The antibody fragment studied here covers a patch of the SAND domain of human Deformed epidermal autoregulatory factor 1 homolog. This surface combines a short helical turn, neighbouring strands and several loops, with acidic side chains and arginines set among prolines and tyrosines.

Target sequence: NWDPSVYDSELPVRCRNISGTLYKNRLGSGGRGRCIKQGENWYSPTEFEAMAGRASSKDWKRSIRYAGRPLQCLIQDGILN

Starting design: VH: QVQLQESGPGLVKPSETLSLTCTVSGFSVSSNPWHWVRQAPGKGLEWLGVIYINGITFYNTPFTSRLTISVDTSKNQFSLKLSSVTAADTAVYYCARFSNHALDHWGQGTLVTVSS VL: EIVLTQSPDFQSVTPKEKVTITCRASQSVDHSLHWYQQKPDQSPKLLIKHADTLESGIPSRFSGSGSGTDFTLTINSLEAEDAATYYCQQYSYGKITFGQGTKLEIK

Modelled complex:
């Protein structure tokens, strides 16, 4: 089961050594939208993945993590689109 | 900008209930979880509890039988009640906003003294 | 309960020096370790979140590192206004805890 903070409107996310804040209301289906804030700038999931040095990855859902777990888990459980 | 302000009586008698309110302005109380933290004079920070946006509360273990945290969305406030207080509950009480697993906004704090 | 132990409890420091404060968790908190600064008679102020990410508006002389159980807050060139008490805080499964604090004073 997920901890209660997973239901917050914004989630701390991480890819490799880069951390950001994912805003749920800015994430569209298929990873559309610049939903991840890092510093003063906004990135799509694939842009955030690329900034962390994983541009050749074709699966941001596995590369970006919440509390050590891939975002794919949150999507499968209906927490994210 | 988000602003938090604690309010309530500064003096509470032993065995009575300490009751505080945090008024949130510039932001909806319904959009984030909220914490209470206290600090006894000259001591460190002590977490009391949290209320999440779905209404679920978690309390620090020593306080589970005495502490209630609740939200009043119509007044954009959340509150703390701590029953059966003793002198050990004398402290500055802070309300704080939870974001990204951290507390990014804090009220100014209010001193509550428990004394006869 | 996850216990956070800071070291040292107190340190008297000279301006321009590099200062290092540590926080050790009793069990792994991954990267969910955050640092606060509290000046006398003020509310705590968030400095660093997730071990190493500077909060907006915080001077670049502050940095954080670590993961798992061992974490460090570094002030690279101490300024007089950095005299304060510093706390680490973890989040795990709906609850938080604070370290006991580290007080820095200027010589």
């Amino acid at each position: 089961n997920w901890d209660p903070s997973v239901y917050d409107s914004e989630l701390p996310v991480r890819c490799r050594n880069i951390s950001g804040t994912l805003y749920k209301n800015r994430l569209g289906s298929g990873g559309r939208g610049r939903c991840i804030k890092q510093g003063e700038n906004w990135y799509s999931p694939t842009e955030f993945e690329a900034m962390a040095g994983r541009a050749s990855s074709k699966d941001w859902k596995r590369s970006i993590r919440y509390a050590g777990r891939p975002l794919q888990c949150l999507i499968q459980d209906g927490i994210l689109n | 900008q988000v602003q938090l302000q604690e309010s309530g009586p500064g003096l509470v008698k032993p065995s009575e209930t300490l009751s505080l309110t945090c008024t949130v302005s510039g932001f909806s109380v319904s959009s984030n979880p909220w914490h209470w933290v206290r600090q006894a004079p000259g001591k460190g920070l002590e977490w009391l509890g949290v209320i999440y946006i779905n209404g679920i509360t978690f309390y620090n273990t020593p306080f589970t039988s005495r502490l209630t945290i609740s939200v009043d969305t119509s007044k954009n406030q959340f509150s703390l009640k701590l029953s059966s207080v003793t002198a050990a509950d004398t402290a500055v009480y802070y309300c704080a906003r939870f974001s990204n697993h951290a507390l990014d906004h804090w009220g100014q704090g209010t001193l509550v003294t428990v004394s006869s | 309960e996850i216990v956070l132990t800071q070291s040292p409890d107190f340190q008297s420091v000279t301006p321009k020096e590099k200062v290092t404060i540590t926080c050790r968790a009793s069990q792994s908190v991954d990267h969910s370790l955050h640092w606060y600064q509290q000046k006398p008679d003020q509310s705590p102020k968030l400095l660093i979140k997730h071990a190493d990410t500077l909060e907006s508006g915080i001077p670049s002389r502050f940095s954080g590192s670590g993961s798992g159980t061992d974490f460090t807050l570094t002030i690279n060139s101490l300024e007089a206004e950095d005299a304060a008490t510093y706390y680490c805080q973890q989040y795990s499964y709906g609850k938080i805890t604070f370290g006991q604090g580290t007080k820095l004073e200027i010589k």

The prefixes H: and L: mark the binder's heavy and light chains, and unprefixed residues belong to the target. Numbering runs sequentially along each chain and follows no antibody scheme. Nothing here is measured in a laboratory: the structures are predicted, and each effect is judged by a computed interface score.

## Candidate 1

H:Phe98→Arg changes a residue that grazes Ser5 and Asp8, and L:His31→Tyr changes one that rests against Arg14. Predicted affinity decreases relative to the start. H:Arg98 forms a salt bridge with Asp8 and L:Tyr31 hydrogen-bonds to Arg14, but other heavy-chain contacts with Ser5, Asp8 and Glu10 disappear, which may outweigh these gains.

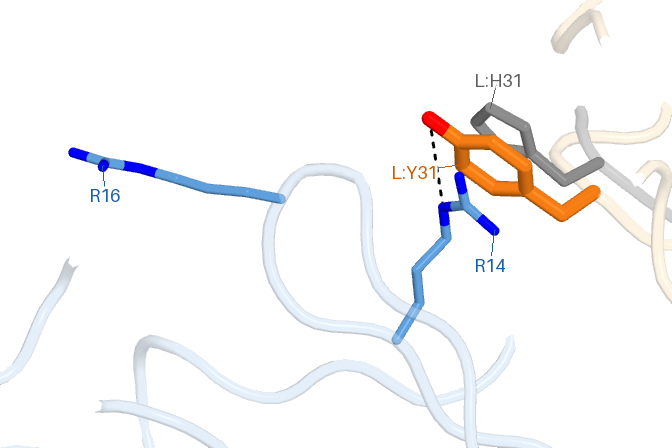
L:His31→Tyr near Arg14 and Arg16, with the old side chain in gray, the new one in orange and target residues in blue. Dashes in these pictures mark polar contacts in a single prediction; the text follows the consensus of the predictions, so the two can differ.

## Candidate 2

H:Pro33→Tyr replaces a proline lying against Asp8, while L:Ser56→Arg replaces a hydrogen-bond partner of Glu40. The modelled interaction gets far weaker than that of the start, and the binder cannot be placed reliably. Both new side chains are much larger, so crowding is one possible cause.

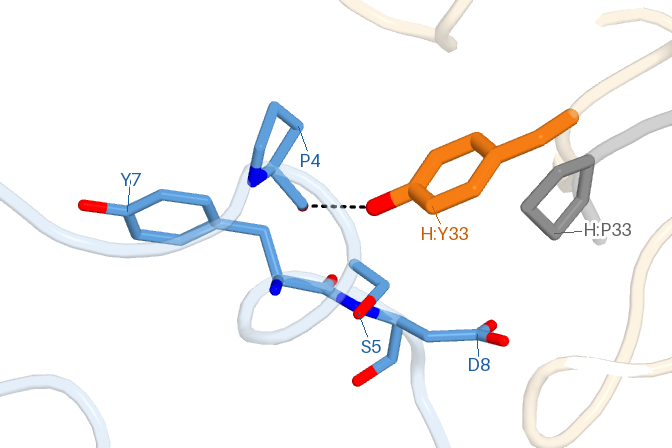
H:Pro33→Tyr with Pro4, Ser5, Tyr7 and Asp8.

## Candidate 3

L:Val29→Ile, at a position without steady target contact, accompanies L:His31→Phe, which swaps the ring against Arg14. Predicted affinity is essentially unchanged, so the start remains the best design so far. Phenylalanine also lies against Arg14, suggesting that either ring can serve. Elsewhere, H:Ile53 reaches Tyr7, while L:Tyr91 loses its hydrogen bond to the Ser5 backbone.

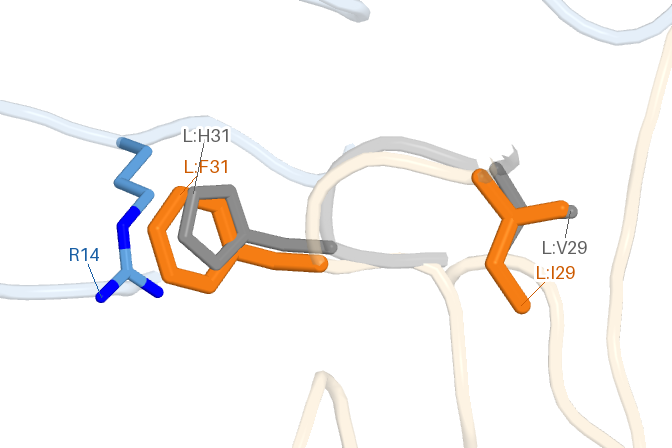
L:His31→Phe and L:Val29→Ile, shown with Arg14.

## Candidate 4

H:Tyr52→Ser removes a ring covering Pro4 and Ser5, and L:Asp52→Thr removes the charge paired with Arg14. This candidate is far inferior to the start by the score. No dependable pose emerges, so the cause could be the missing ring, the missing salt bridge or both.

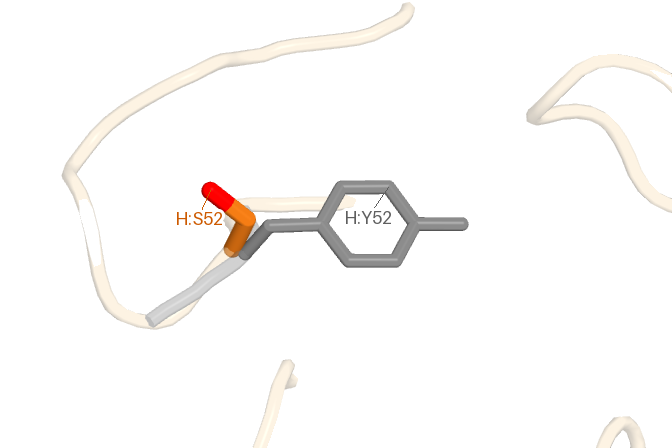
H:Tyr52→Ser, with the old binder superimposed on the new pose.

## Candidate 5

H:Pro33→Lys and L:His50→Tyr alter residues that touch Asp8 and Pro12, respectively. The predicted effect is negative, and the start is retained. The lysine makes a salt bridge with Asp8, and the tyrosine spans Pro12 and Ser19. However, H:Tyr52 loses its hold on Pro4 and Ser5, which may cost more than the new contacts provide.

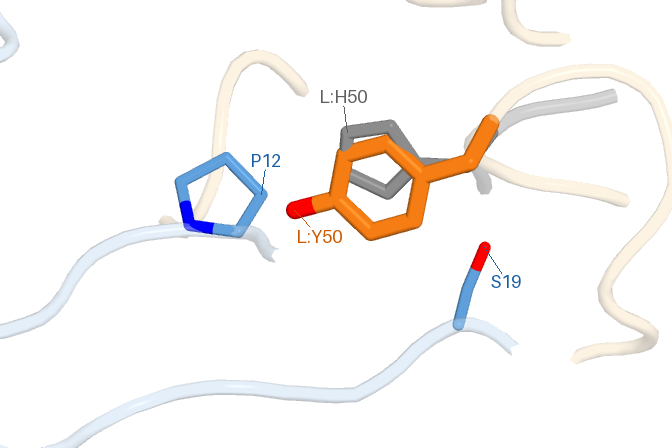
L:His50→Tyr beside Pro12 and Ser19.

## Candidate 6

H:Phe98→Gln and H:Asn100→Leu both fall in CDR-H3, the heavy chain's third binding loop. The phenylalanine skims Ser5 and Asp8, while the asparagine touches Pro12 and hydrogen-bonds to Thr21. Predicted affinity increases greatly, making this the best design so far.

H:Gln98 hydrogen-bonds to Ser5, and H:Leu100 nestles against Glu10, Leu11, Pro12 and Thr21. Nearby hydrogen bonds rearrange, with H:Ser99 releasing Glu10. Glutamine plausibly suits the polar serine and leucine the strands' nonpolar atoms, but this pair cannot separate their contributions.

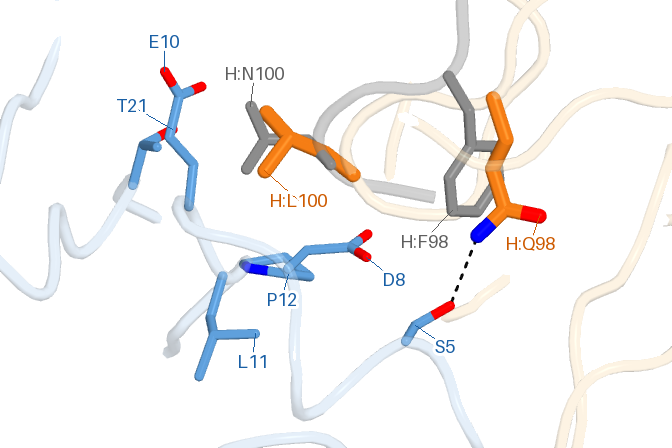
H:Asn100→Leu and H:Phe98→Gln among Ser5, Asp8, Glu10, Leu11, Pro12 and Thr21.

## Candidate 7

L:His31→Tyr revisits the ring against Arg14, now with L:Thr53→Val at a position that brushes Ser19. The modelled interaction gets slightly stronger than in candidate 6, and both replacements are kept. The contacts stay the same and do not explain the gain.

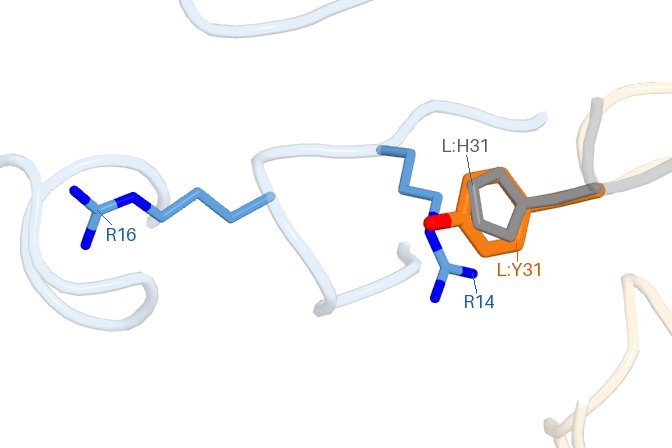
L:His31→Tyr alongside Arg14 and Arg16.

## Candidate 8

H:Ser31→Gly affects a residue with no consistent target contact, and H:Leu100→Asn replaces the leucine covering Glu10, Leu11, Pro12 and Thr21. Against candidate 7, the predicted effect is strongly negative. The glycine grazes Ser9, the asparagine hydrogen-bonds to Glu10 and Thr21, and the salt bridge from L:Asp52 to Arg14 is lost. Polar groups must shed water to bond, so asparagine may be a poor substitute for leucine's packing.

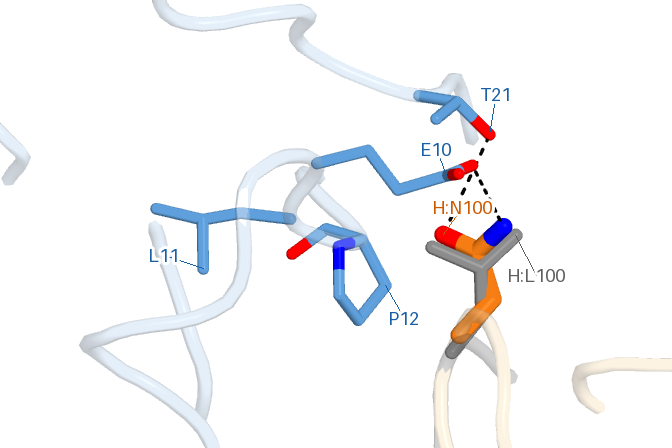
H:Leu100→Asn facing Glu10, Leu11, Pro12 and Thr21.

## Candidate 9

L:Tyr91→Thr alone shortens a residue that lies against Asp3 and hydrogen-bonds to Asp3 and Ser5. Predicted affinity decreases sharply from candidate 7, and the pose becomes uncertain. Threonine keeps a hydroxyl group but probably lacks the reach and broad surface of tyrosine.

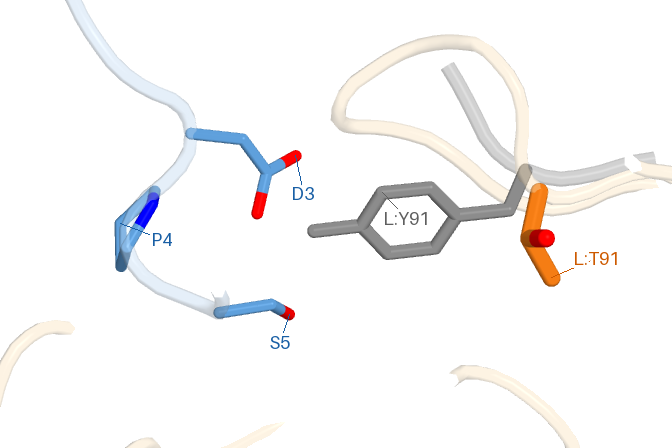
L:Tyr91→Thr with Asp3, Pro4 and Ser5.

## Candidate 10

H:Leu100→Asp puts a negative charge where leucine meets Glu10, Leu11, Pro12 and Thr21. By the score, the result is far inferior to candidate 7. There is no trustworthy pose to inspect, but lost nonpolar contact and repulsion from Glu10 are plausible reasons.

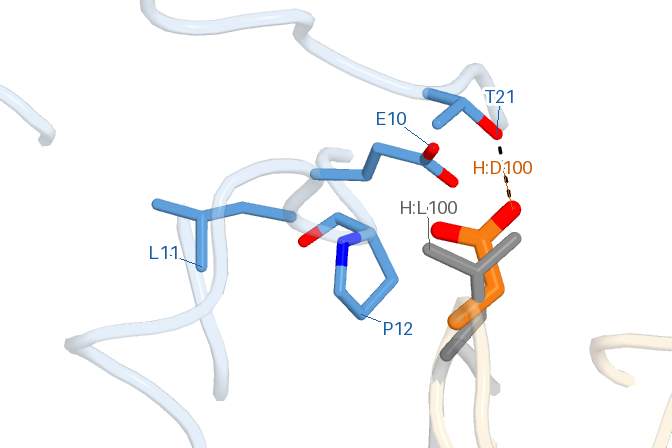
H:Leu100→Asp with Glu10, Leu11, Pro12 and Thr21.

## Candidate 11

H:Leu100→Lys presents a positive charge to the same patch. The modelled interaction gets much weaker, again without a reliable pose, and candidate 7 stands. Since lysine could in principle pair with Glu10, repulsion is unlikely to be the whole story. Together, the asparagine, aspartate and lysine variants suggest that this position prefers a nonpolar side chain.

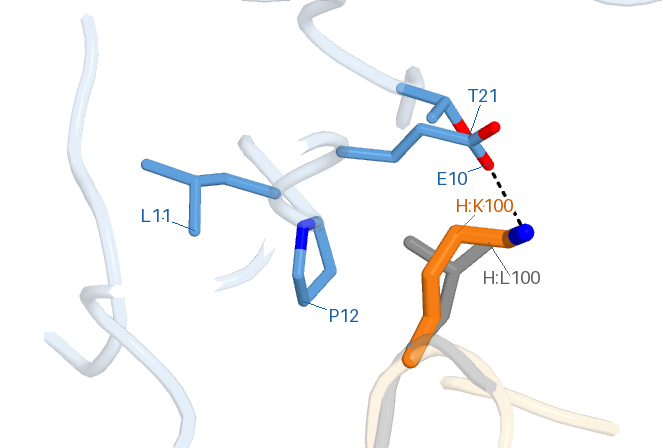
H:Leu100→Lys with Glu10, Leu11, Pro12 and Thr21.

## Candidate 12

L:Asp30→Tyr enlarges a residue that only just reaches Ala67 and Gly68. The predicted effect is slightly positive relative to candidate 7, and the replacement is carried forward. The tyrosine settles against both loop residues, whose small size probably leaves room for a flat ring.

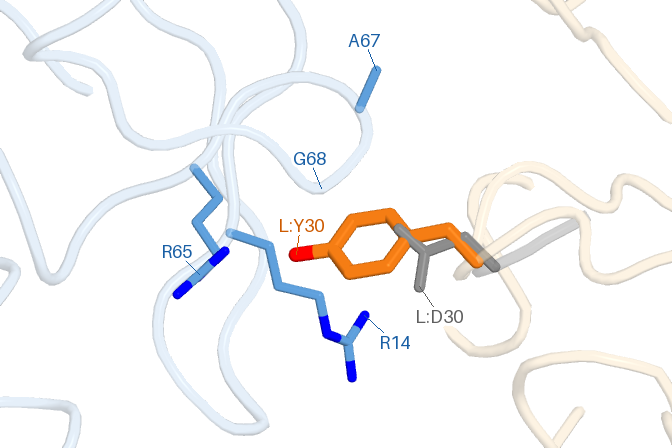
L:Asp30→Tyr near Arg14, Arg65, Ala67 and Gly68.

## Candidate 13

H:Gln98→Arg replaces a hydrogen-bond partner of Ser5, and L:Tyr30→Asn replaces the ring on Ala67 and Gly68. Compared with candidate 12, predicted affinity decreases steeply. The asparagine touches only Ala67. As in candidate 1, the arginine pairs with Asp8 while H:Pro33 loses Asp8 and H:Tyr52 loses Ser5. This recurrence suggests that arginine disturbs its neighbours, although neither candidate tests it alone.

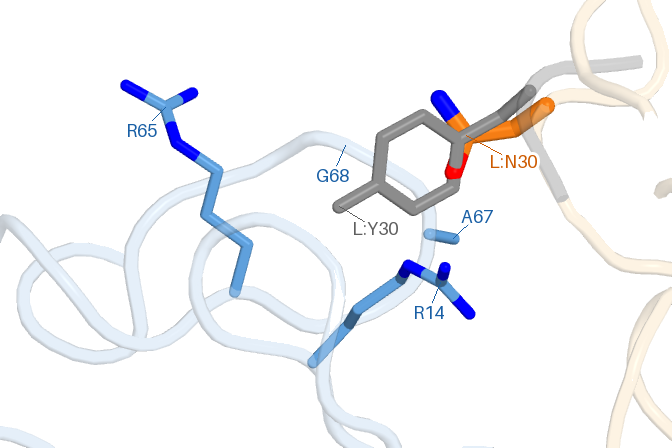
L:Tyr30→Asn near Arg14, Arg65, Ala67 and Gly68.

## Candidate 14

H:Ser99→Tyr changes a residue that now lacks steady target contact, while L:Tyr93→Gly removes a ring that skims Asp3. The pair is superior to candidate 12 by the score, giving a new best design so far. H:Tyr99 lies along Glu10 and hydrogen-bonds to it, and L:Gly93 lightly touches Asp3 and Pro4. The Glu10 contact is a plausible source of the gain, but the room or flexibility from glycine may also matter.

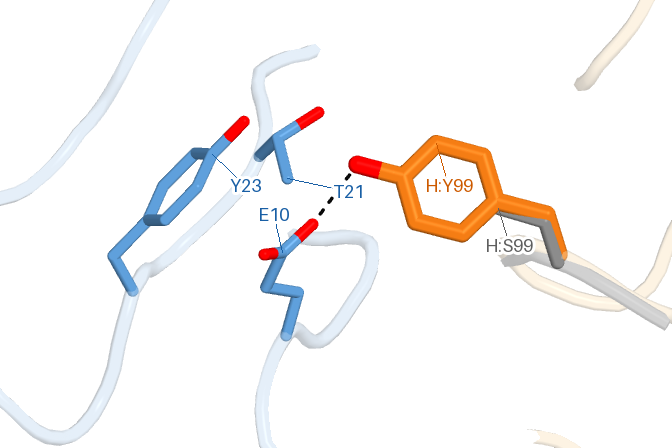
H:Ser99→Tyr beside Glu10, Thr21 and Tyr23.

## Candidate 15

H:Ile53→Gln alters a residue at the fringe of Tyr7 and Asp8, and L:Tyr31→Phe removes the hydroxyl from the ring against Arg14. The predicted effect is about neutral, so candidate 14 stays. The glutamine hydrogen-bonds to Asp8 as H:Pro33 loses its contact there, possibly an even trade. Phenylalanine still meets Arg14, suggesting that the hydroxyl matters little.

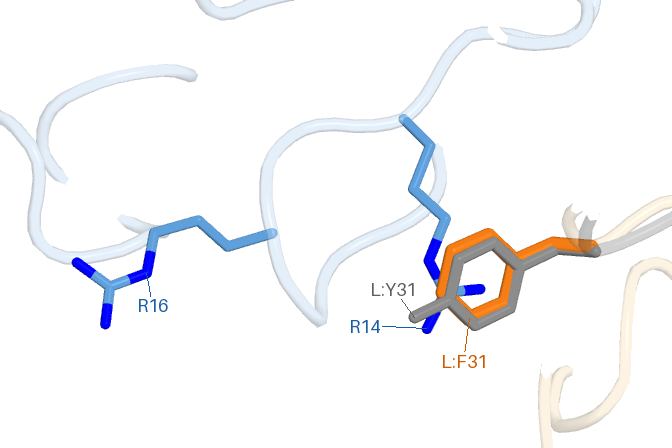
L:Tyr31→Phe next to Arg14 and Arg16.

## Candidate 16

H:Tyr52→Val shrinks the side chain over Pro4 and Ser5, and L:Tyr31→Asp exchanges the ring against Arg14 for an acid. The modelled interaction gets weaker than in candidate 14. The aspartate forms a salt bridge with Arg14, but valine reaches only Pro4, and H:Pro33 loses Asp8. The added charge pair apparently does not offset the loss of the aromatic rings.

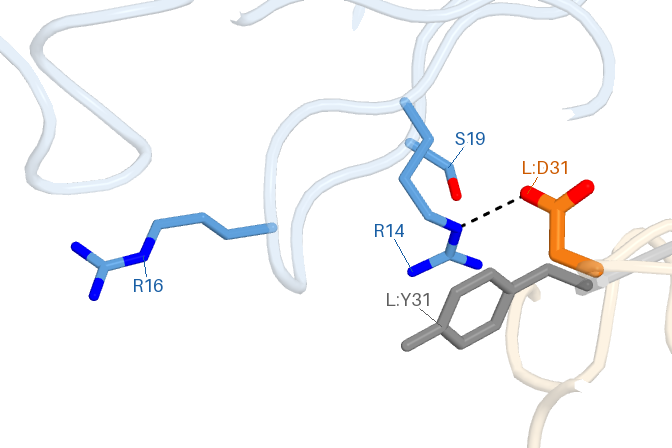
L:Tyr31→Asp with Arg14, Arg16 and Ser19.

## The resulting design

Candidate 14 is the best overall, with predicted affinity far above that of the start. It carries H:Phe98→Gln, H:Ser99→Tyr, H:Asn100→Leu, L:Asp30→Tyr, L:His31→Tyr, L:Thr53→Val and L:Tyr93→Gly.

Final sequence: VH: QVQLQESGPGLVKPSETLSLTCTVSGFSVSSNPWHWVRQAPGKGLEWLGVIYINGITFYNTPFTSRLTISVDTSKNQFSLKLSSVTAADTAVYYCARQYLHALDHWGQGTLVTVSS VL: EIVLTQSPDFQSVTPKEKVTITCRASQSVYYSLHWYQQKPDQSPKLLIKHADVLESGIPSRFSGSGSGTDFTLTINSLEAEDAATYYCQQYSGGKITFGQGTKLEIK

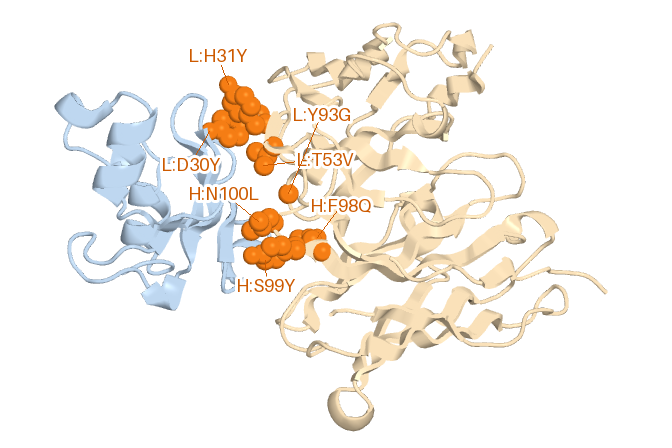
The whole final complex, with the target in pale blue, the binder in pale orange and side chains that differ from the start as orange spheres.

The predictions most clearly favor nonpolar H:Leu100 against Glu10, Leu11, Pro12 and Thr21, and the long aromatic reach of L:Tyr91 at Asp3. Replacements made singly support both, along with a slight preference for L:Tyr30 over aspartate on the loop around Ala67.

Paired replacements point less directly to neutral, polar H:Gln98 at Ser5, H:Tyr99 at Glu10, compact H:Pro33 at Asp8 and aromatic H:Tyr52 over Pro4 and Ser5. Arg14 appears well served by a ring, either L:Tyr31 or L:Phe31, together with the charge of L:Asp52. The modelled interface is completed by H:Phe58 on Pro4, H:His101 on Pro12 and Tyr66, and L:His50 at Pro12 and Arg14.

The predictions argue against putting polar or charged residues in place of H:Leu100, using arginine in place of H:Gln98, or shrinking L:Tyr91 and probably H:Tyr52. Across this surface, they favor preserving close packing over adding salt bridges at its expense.